# A nanobody on the sheet of RaiA

The surface this nanobody covers is mostly β-sheet, with a neighboring loop and a stretch of helix at its edge. It belongs to RaiA, a ribosome-associated translation inhibitor from the Bacteroidota/Chlorobiota group. Every structure and outcome here is computed, and no binding has been measured.

The target: MDVQITARHFKARPELVEFAEEAVGRLSNIYDGIVNAKIILEIEAHNEGKIAEIILLVYHDQLFAKESGDDFEKCISTCIDKLERQLQKYKEKHHNVRGAREPNEVVLPDEEEL

The starting nanobody: QVQLQESGGGLVQPGGSLRLSCAASGRTTSTNPMSWFRQAPGKEREFVAVADTSFGDAFYADSVQGRFTVSRDDAKNTVYLQMNSLKPEDTAVYYCAILEEEEYGFYESYWGQGTQVTVSA

Co-folded model of the target and the binder:
Amino acid sequence: MDVQITARHFKARPELVEFAEEAVGRLSNIYDGIVNAKIILEIEAHNEGKIAEIILLVYHDQLFAKESGDDFEKCISTCIDKLERQLQKYKEKHHNVRGAREPNEVVLPDEEEL
Amino acid sequence: QVQLQESGGGLVQPGGSLRLSCAASGRTTSTNPMSWFRQAPGKEREFVAVADTSFGDAFYADSVQGRFTVSRDDAKNTVYLQMNSLKPEDTAVYYCAILEEEEYGFYESYWGQGTQVTVSA
């Protein structure tokens, strides 16, 4: 999994970059189909609120989390929690499709036809 | 209830260019990522590009890096895909997508109807 991080309106300390990369990297333990992760860290101009955005690129879709608050590490951790739940949902959808047309198949409305 | 309208597809020769547009209406949140995916006949849908927030961040699939450029006009809730140096393998239906929050912290992709791009001699 390739991980890219961008800090906007501030210079991220190496410790913060390492925290973000490690946190996102752990998502590969849940689902091995993550191709790329994009991490954007921002400070809002008007209120100096801290924002973390994470986009995961999986084979056929994208997953996204965004969180704001007073602390980047907390925002990142909350994004990871949200992405873990989305990955579990995506993984279940993929298991049903990849399950070789099991007898009790579940067809999702936004899924490709087989 | 977001609605997406793609346009700009067509037939083009190898090496040619096309510009796709996708206008979003119904929800006007300009901070949500807007993206392009494509699906060739008999293949699974694949990522092409995403335009993130208004700060101009863009991410591309390796197969289109350097040839395609995504941009957005937040005032019009529109994303564009400039496709240059087109190849036959770029032939596909191109779908626009936007991420919308359905529950706190849970985003879902909403898809347009698609526009056909055909690259052939």
């Amino acid at each position: 999994m390739d991980v890219q991080i961008t800090a906007r309106h501030f210079k991220a300390r190496p410790e913060l970059v390492e925290f973000a990369e490690e946190a996102v990297g752990r998502l590969s333990n849940i689902y091995d189909g993550i191709v790329n992760a994009k991490i954007i860290l921002e400070i809002e101009a008007h209120n100096e609120g801290k924002i973390a955005e994470i986009i995961l690129l999986v084979y056929h879709d994208q997953l996204f989390a965004k969180e704001s608050g007073d602390d980047f590490e907390k925002c990142i951790s909350t994004c990871i929690d949200k992405l873990e739940r989305q990955l579990q949902k995506y993984k279940e959808k993929h298991h049903n499709v990849r399950g070789a047309r099991e007898p009790n198949e579940v067809v999702l409305p936004d899924e490709e036809e087989l | 209830q977001v609605q997406l309208q793609e346009s700009g597809g067509g037939l083009v020769q190898p090496g040619g260019s096309l510009r796709l547009s996708c206008a979003a209406s119904g929800r006007t949140t300009s901070t949500n990522p807007m993206s392009w995916f494509r699906q060739a006949p008999g293949k699974e849908r694949e990522f092409v590009a995403v335009a993130d927030t208004s700060f101009g961040d863009a991410f591309y699939a390796d197969s289109v890096q350097g040839r395609f450029t995504v941009s957005r006009d937040d005032a019009k809730n529109t994303v564009y895909l400039q496709m240059n140096s087109l190849k036959p393998e770029d032939t596909a239906v191109y779908y626009c997508a936007i991420l919308e929050e359905e529950e706190y912290g849970f985003y879902e992709s909403y898809w347009g109807q698609g526009t056909q791009v055909t690259v052939s001699a």

Numbering runs sequentially along each chain, with no antibody scheme. Edits are always to the binder, and each trial builds on the running best, initially the starting design.

## CDR2 and CDR3, from sheet to helix

Binder D52 rests on target I40, close to the like charge of target E53. Does D52E gain or lose affinity? Neither, in the prediction. The pose shifts, but glutamate has the same neighbors and presumably the same repulsion.

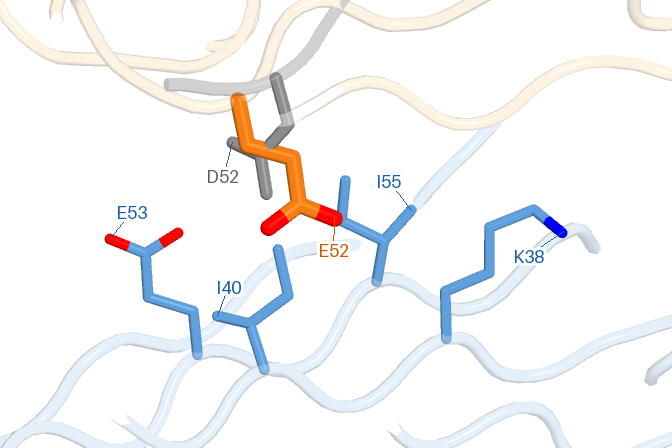
D52E beside target K38, I40, E53 and I55, with the old side chain gray, the new one orange and target residues blue. The close-ups each come from a single predicted structure, whose polar contacts are dashed; the text goes by what most predictions agree on, which may be fewer bonds.

In CDR3, Y107 lies against target F64 and E108 forms a salt bridge with target K89. Does Y107V with E108Q compromise binding? Yes, severely: the prediction no longer settles on a reliable pose. Losing the aromatic contact, the charge pair or both could be responsible.

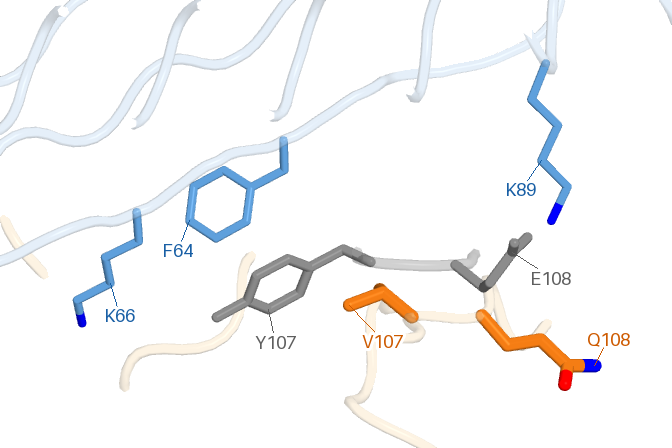
Y107V and E108Q, laid onto the earlier design's pose, with target F64, K66 and K89.

Back at D52, between target I40 and E53, how is binding affected by D52M? Positively, by prediction, and this becomes the running best. In a shifted pose, methionine reaches target I40, I55 and F64. An uncharged, flexible chain probably suits this greasy patch better than either acid.

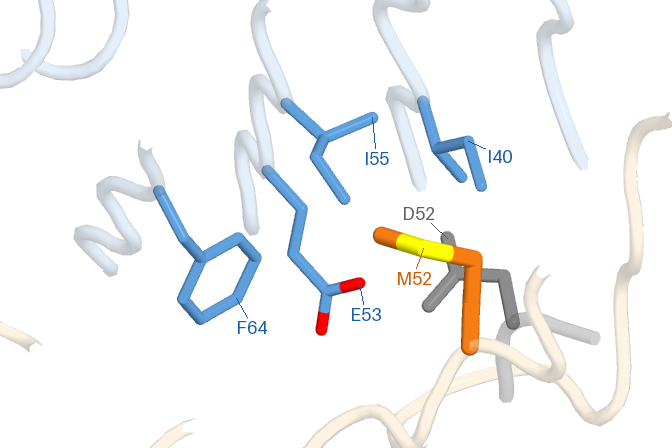
D52M with target I40, E53, I55 and F64.

Binder D57 touches target I40 and makes a salt bridge with target R8. True or false: D57A weakens binding. False, predicted binding strengthens, and the edit stays. Alanine still touches both residues, while the pose moves and binder T53 gains hydrogen bonds to target E53 and K66. The salt bridge may have been worth less than this new seating.

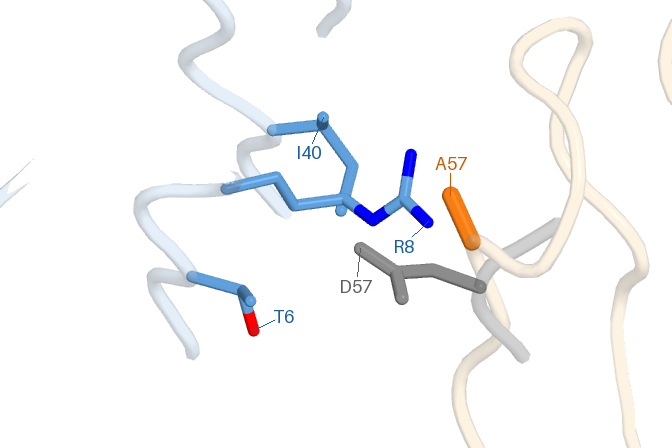
D57A with target T6, R8 and I40.

Binder F55 makes a backbone hydrogen bond to target R8, and F106 leans on target R85, Q86 and K89 at the helix. Is F55P with F106L harmful or helpful? Helpful, the prediction says, and both carry forward. Proline keeps the backbone bond, leucine keeps target R85 and Q86, and binder S54 trades a hydrogen bond with target E53 for one with R8. Proline may steady the loop, though neither edit can be credited alone.

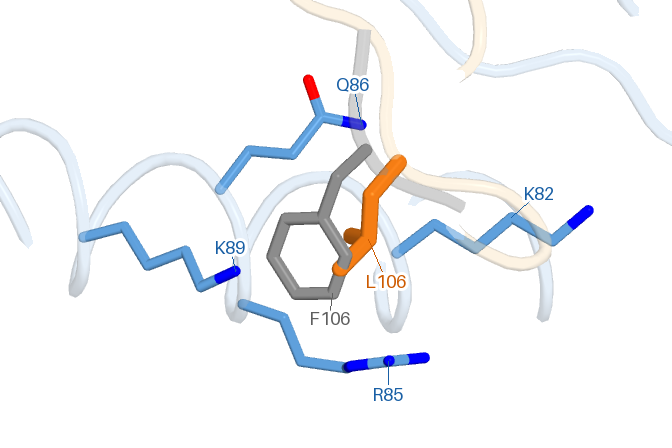
F106L with target K82, R85, Q86 and K89.

## Across the face of the sheet

Binder T53 hydrogen-bonds to target E53 and K66, and L99 sits on target Q62 and F64. Is T53V with L99F a neutral change? No, it is predicted to be detrimental. Valine keeps a backbone bond to target E53 but cannot make side-chain hydrogen bonds, and phenylalanine reaches target L63 and Q86 as the pose shifts. Either could be the cause.

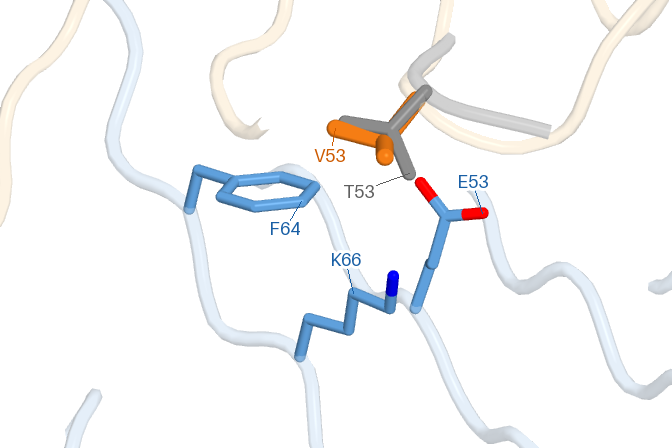
T53V with target E53, F64 and K66.

Does L99F alone, replacing that leucine on target Q62 and F64, gain or lose affinity? It loses predicted affinity. The ring adds target L63 and Q86, but the binder shifts, and its F47, A57 and F59 lose touch with target K38, I40 and Q4, respectively. Extra bulk here seems to lever the binder off the other end of the sheet.

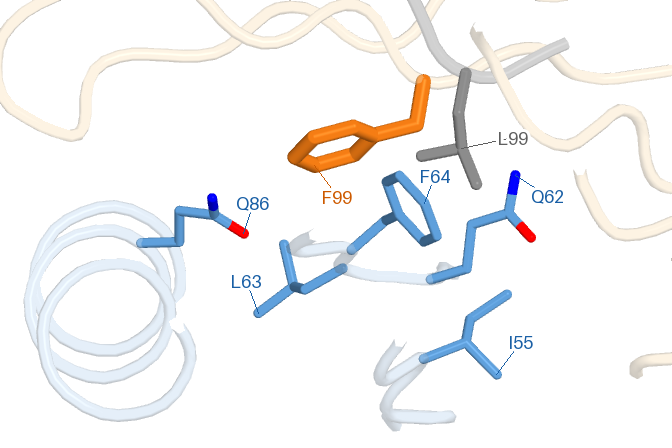
L99F with target I55, Q62, L63, F64 and Q86.

Binder S35 hydrogen-bonds to target Q62. Does S35Y compromise binding? Yes, drastically in the prediction, which finds no dependable pose. There is probably no room for a ring where serine fits.

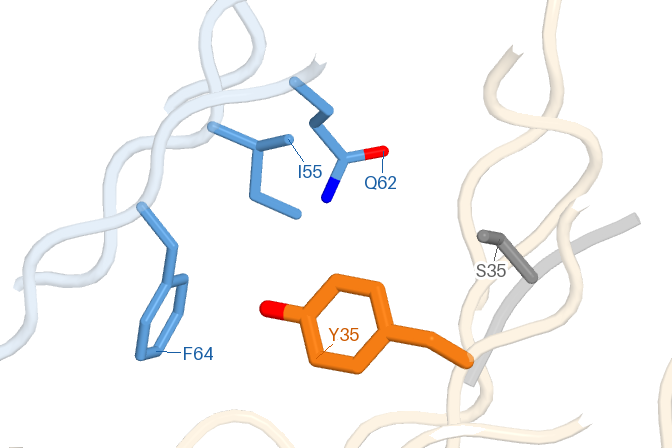
S35Y with target I55, Q62 and F64.

Binder F59 spans target Q4, K38, I39 and I40. How is binding affected by F59L? Negatively, as modelled. Leucine holds only target K38 and I40, and binder M52, S54 and A57 each lose a contact as the pose moves. A broad, flat ring likely covers these strands better.

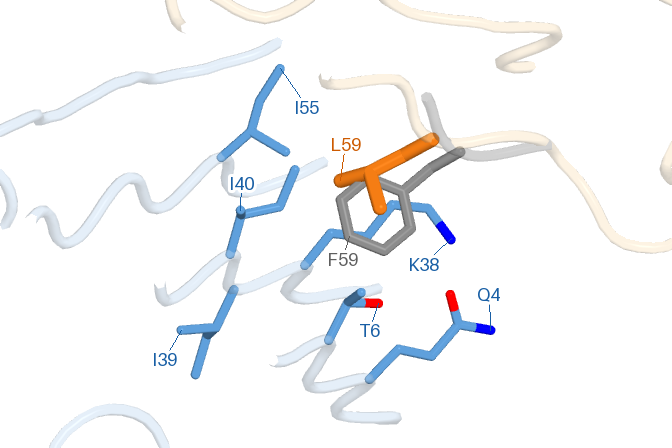
F59L with target Q4, T6, K38, I39, I40 and I55.

Binder N32 has no steady contact, P33 touches target F64, T53 bonds to target E53 and K66, and S109 bonds to target D61. True or false: N32G, P33A, T53V and S109N together weaken binding. False, predicted binding is stronger, and all four join the running best. G32 grazes target F64, A33 stays against it, and V53 nestles among target E53, F64 and K66. N109 bonds to both target D61 and Q62, perhaps thanks to its longer amide. The credit cannot be divided from this trial, but valine at 53 is evidently compatible with a gain.

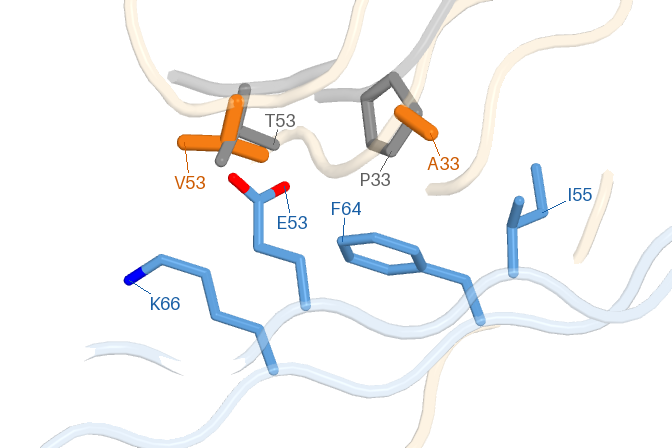
T53V and P33A with target E53, I55, F64 and K66.

## Beneath CDR2 and at the base of CDR3

Binder V50 only brushes target K38 and I55. Is V50A harmful or helpful? Neither: it is computed to be roughly neutral, so valine stays. Alanine still grazes target I55, and so light a contact probably contributes little.

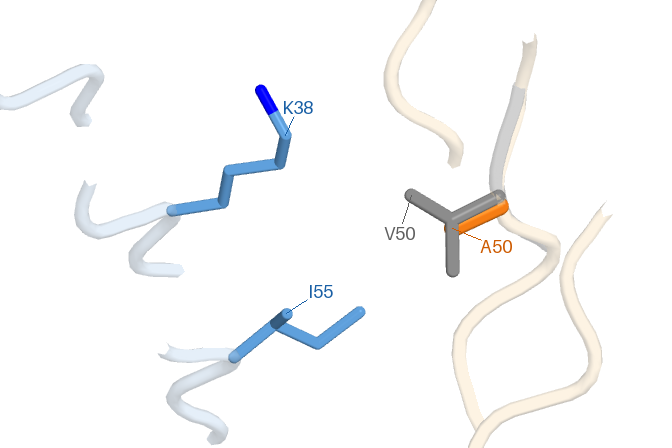
V50A with target K38 and I55.

Binder A97 makes a backbone hydrogen bond to target Q62, and N109 bonds to target D61 and Q62. Is A97H with N109T a neutral change? Yes, by prediction, and it is not kept. Histidine bonds to both target residues and threonine to D61 alone, so the pair may simply redistribute the same polar work.

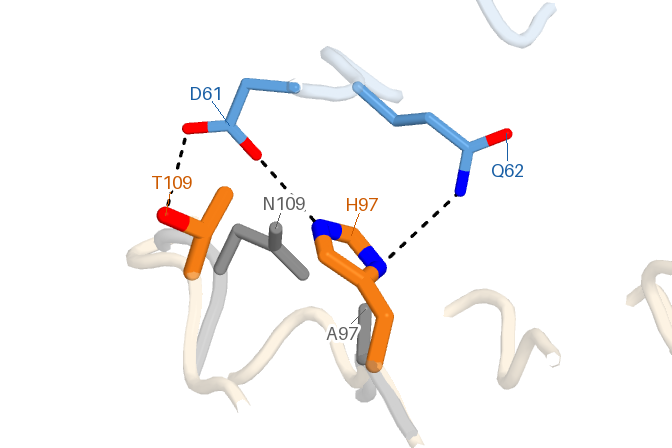
A97H and N109T with target D61 and Q62.

Binder S35, A97 and L99 all meet target Q62, L99 also touches target F64, and G56 skims target R8. Does the combination of S35F, G56A, A97P and L99A gain or lose affinity? It loses heavily in the prediction, with no trustworthy pose. A ring at 35 is again a suspect, though any of the four could contribute.

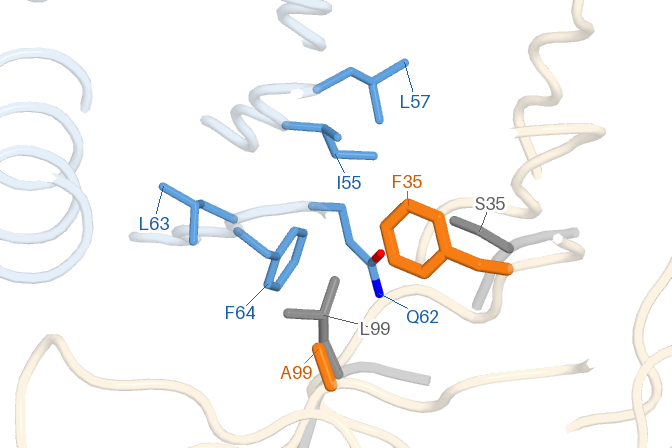
S35F and L99A with target I55, L57, Q62, L63 and F64.

## The CDR2 turn and its neighbors

Binder S54 hydrogen-bonds to target R8 and E42, and through its backbone to target E53. Does S54G compromise binding? Yes, predicted binding falls sharply. Of those bonds only the backbone one survives. Glycine removes a polar anchor and may also loosen the turn.

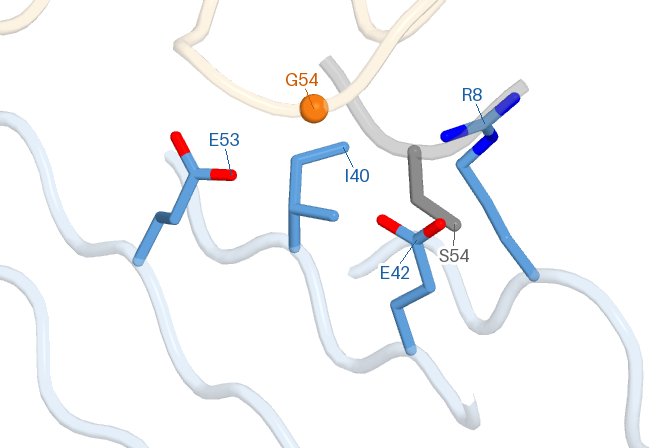
S54G with target R8, I40, E42 and E53.

How is binding affected by S54K, which replaces the same hydroxyl between target R8 and E42? Hardly at all, in the model, and serine stays. Lysine keeps the backbone bond, lies along target E42 and I51, and forms a salt bridge with target E44. These contacts apparently make up for serine's, where glycine has nothing to offer.

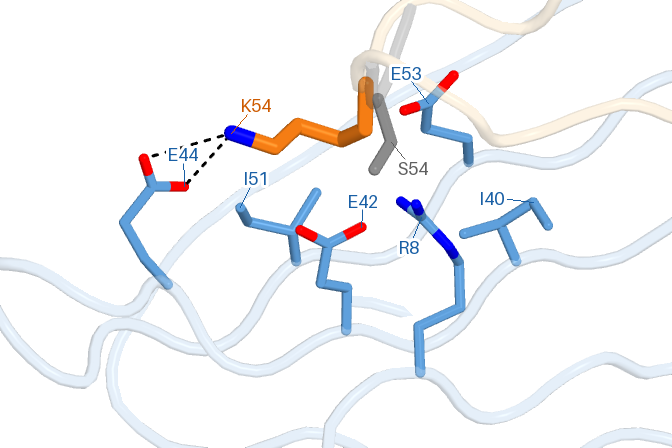
S54K with target R8, I40, E42, E44, I51 and E53.

Binder A33 rests on target F64. True or false: restoring proline with A33P weakens binding. True, according to the prediction. Proline adds target I55, but binder M52, V53 and A97 lose contacts with target E53, K66 and Q62, respectively. The rigid ring may disturb the seating, which suggests P33A contributed to the earlier four-edit gain.

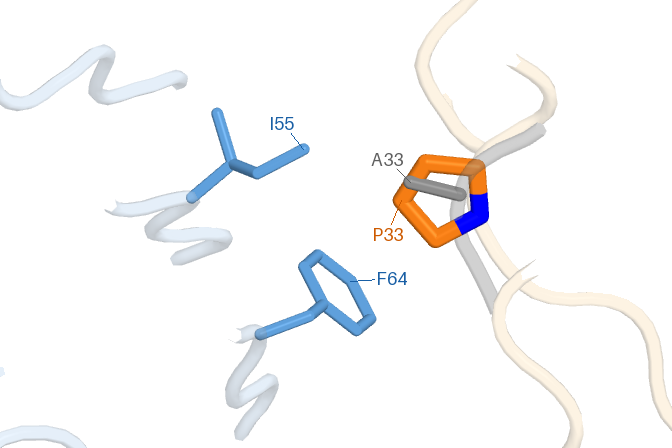
A33P with target I55 and F64.

Binder F59 covers target Q4, K38, I39 and I40, while N109 bonds to target D61 and Q62. Is F59Y with N109F harmful or helpful? Very harmful, as computed. Tyrosine retains only target K38, and phenylalanine touches target Q62 without either hydrogen bond. Both sites lose contacts, so the blame cannot be assigned.

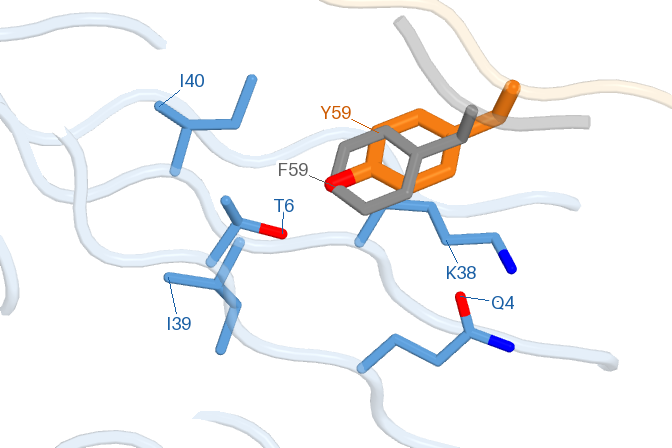
F59Y with target Q4, T6, K38, I39 and I40.

Binder A57 sits against target R8 and I40. Is A57G a neutral change? Yes, predicted binding is about the same, and alanine stays. Glycine only grazes the two residues, so the earlier gain here probably owed more to removing aspartate than to alanine's methyl contact.

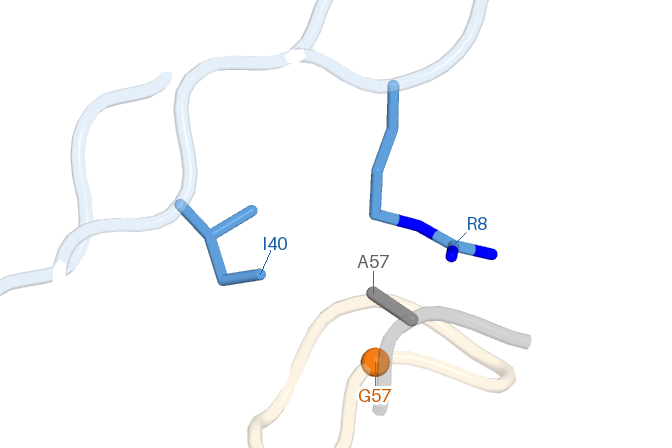
A57G with target R8 and I40.

## What the RaiA surface wants

The best design overall carries N32G, P33A, D52M, T53V, F55P, D57A, F106L and S109N. It is predicted to bind far better than the start, with a confidently modelled interface.

Its sequence: QVQLQESGGGLVQPGGSLRLSCAASGRTTSTGAMSWFRQAPGKEREFVAVAMVSPGAAFYADSVQGRFTVSRDDAKNTVYLQMNSLKPEDTAVYYCAILEEEEYGLYENYWGQGTQVTVSA

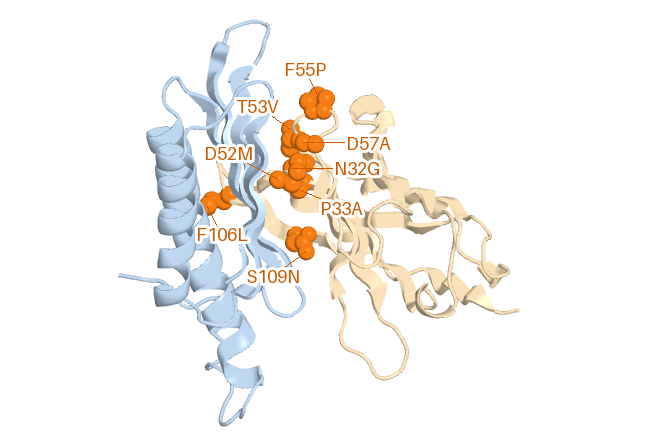
The whole final complex, with the target pale blue, the binder pale orange and side chains that differ from the start as orange spheres.

The predictions favor nonpolar cover on the sheet: methionine at binder 52 over target I40 and I55, phenylalanine at 59 across target Q4 and K38 to I40, and alanine at 33 and leucine at 99 against target F64. Binder Y107 also meets target F64, though it is never tested alone.

Around that core, they favor a small, uncharged residue at binder 57 and a polar side chain at 54, either serine for target R8 and E42 or lysine for target E44. Target D61 and Q62 suit hydrogen-bonding partners, supplied here by binder S35, N109 and the backbone of A97.

They disfavor acids at binder 52, aspartate at 57, aromatic bulk at 35 or 99, proline at 33, glycine at 54 and leucine at 59. An added contact appears to be a poor trade when it unseats the rest of the binder.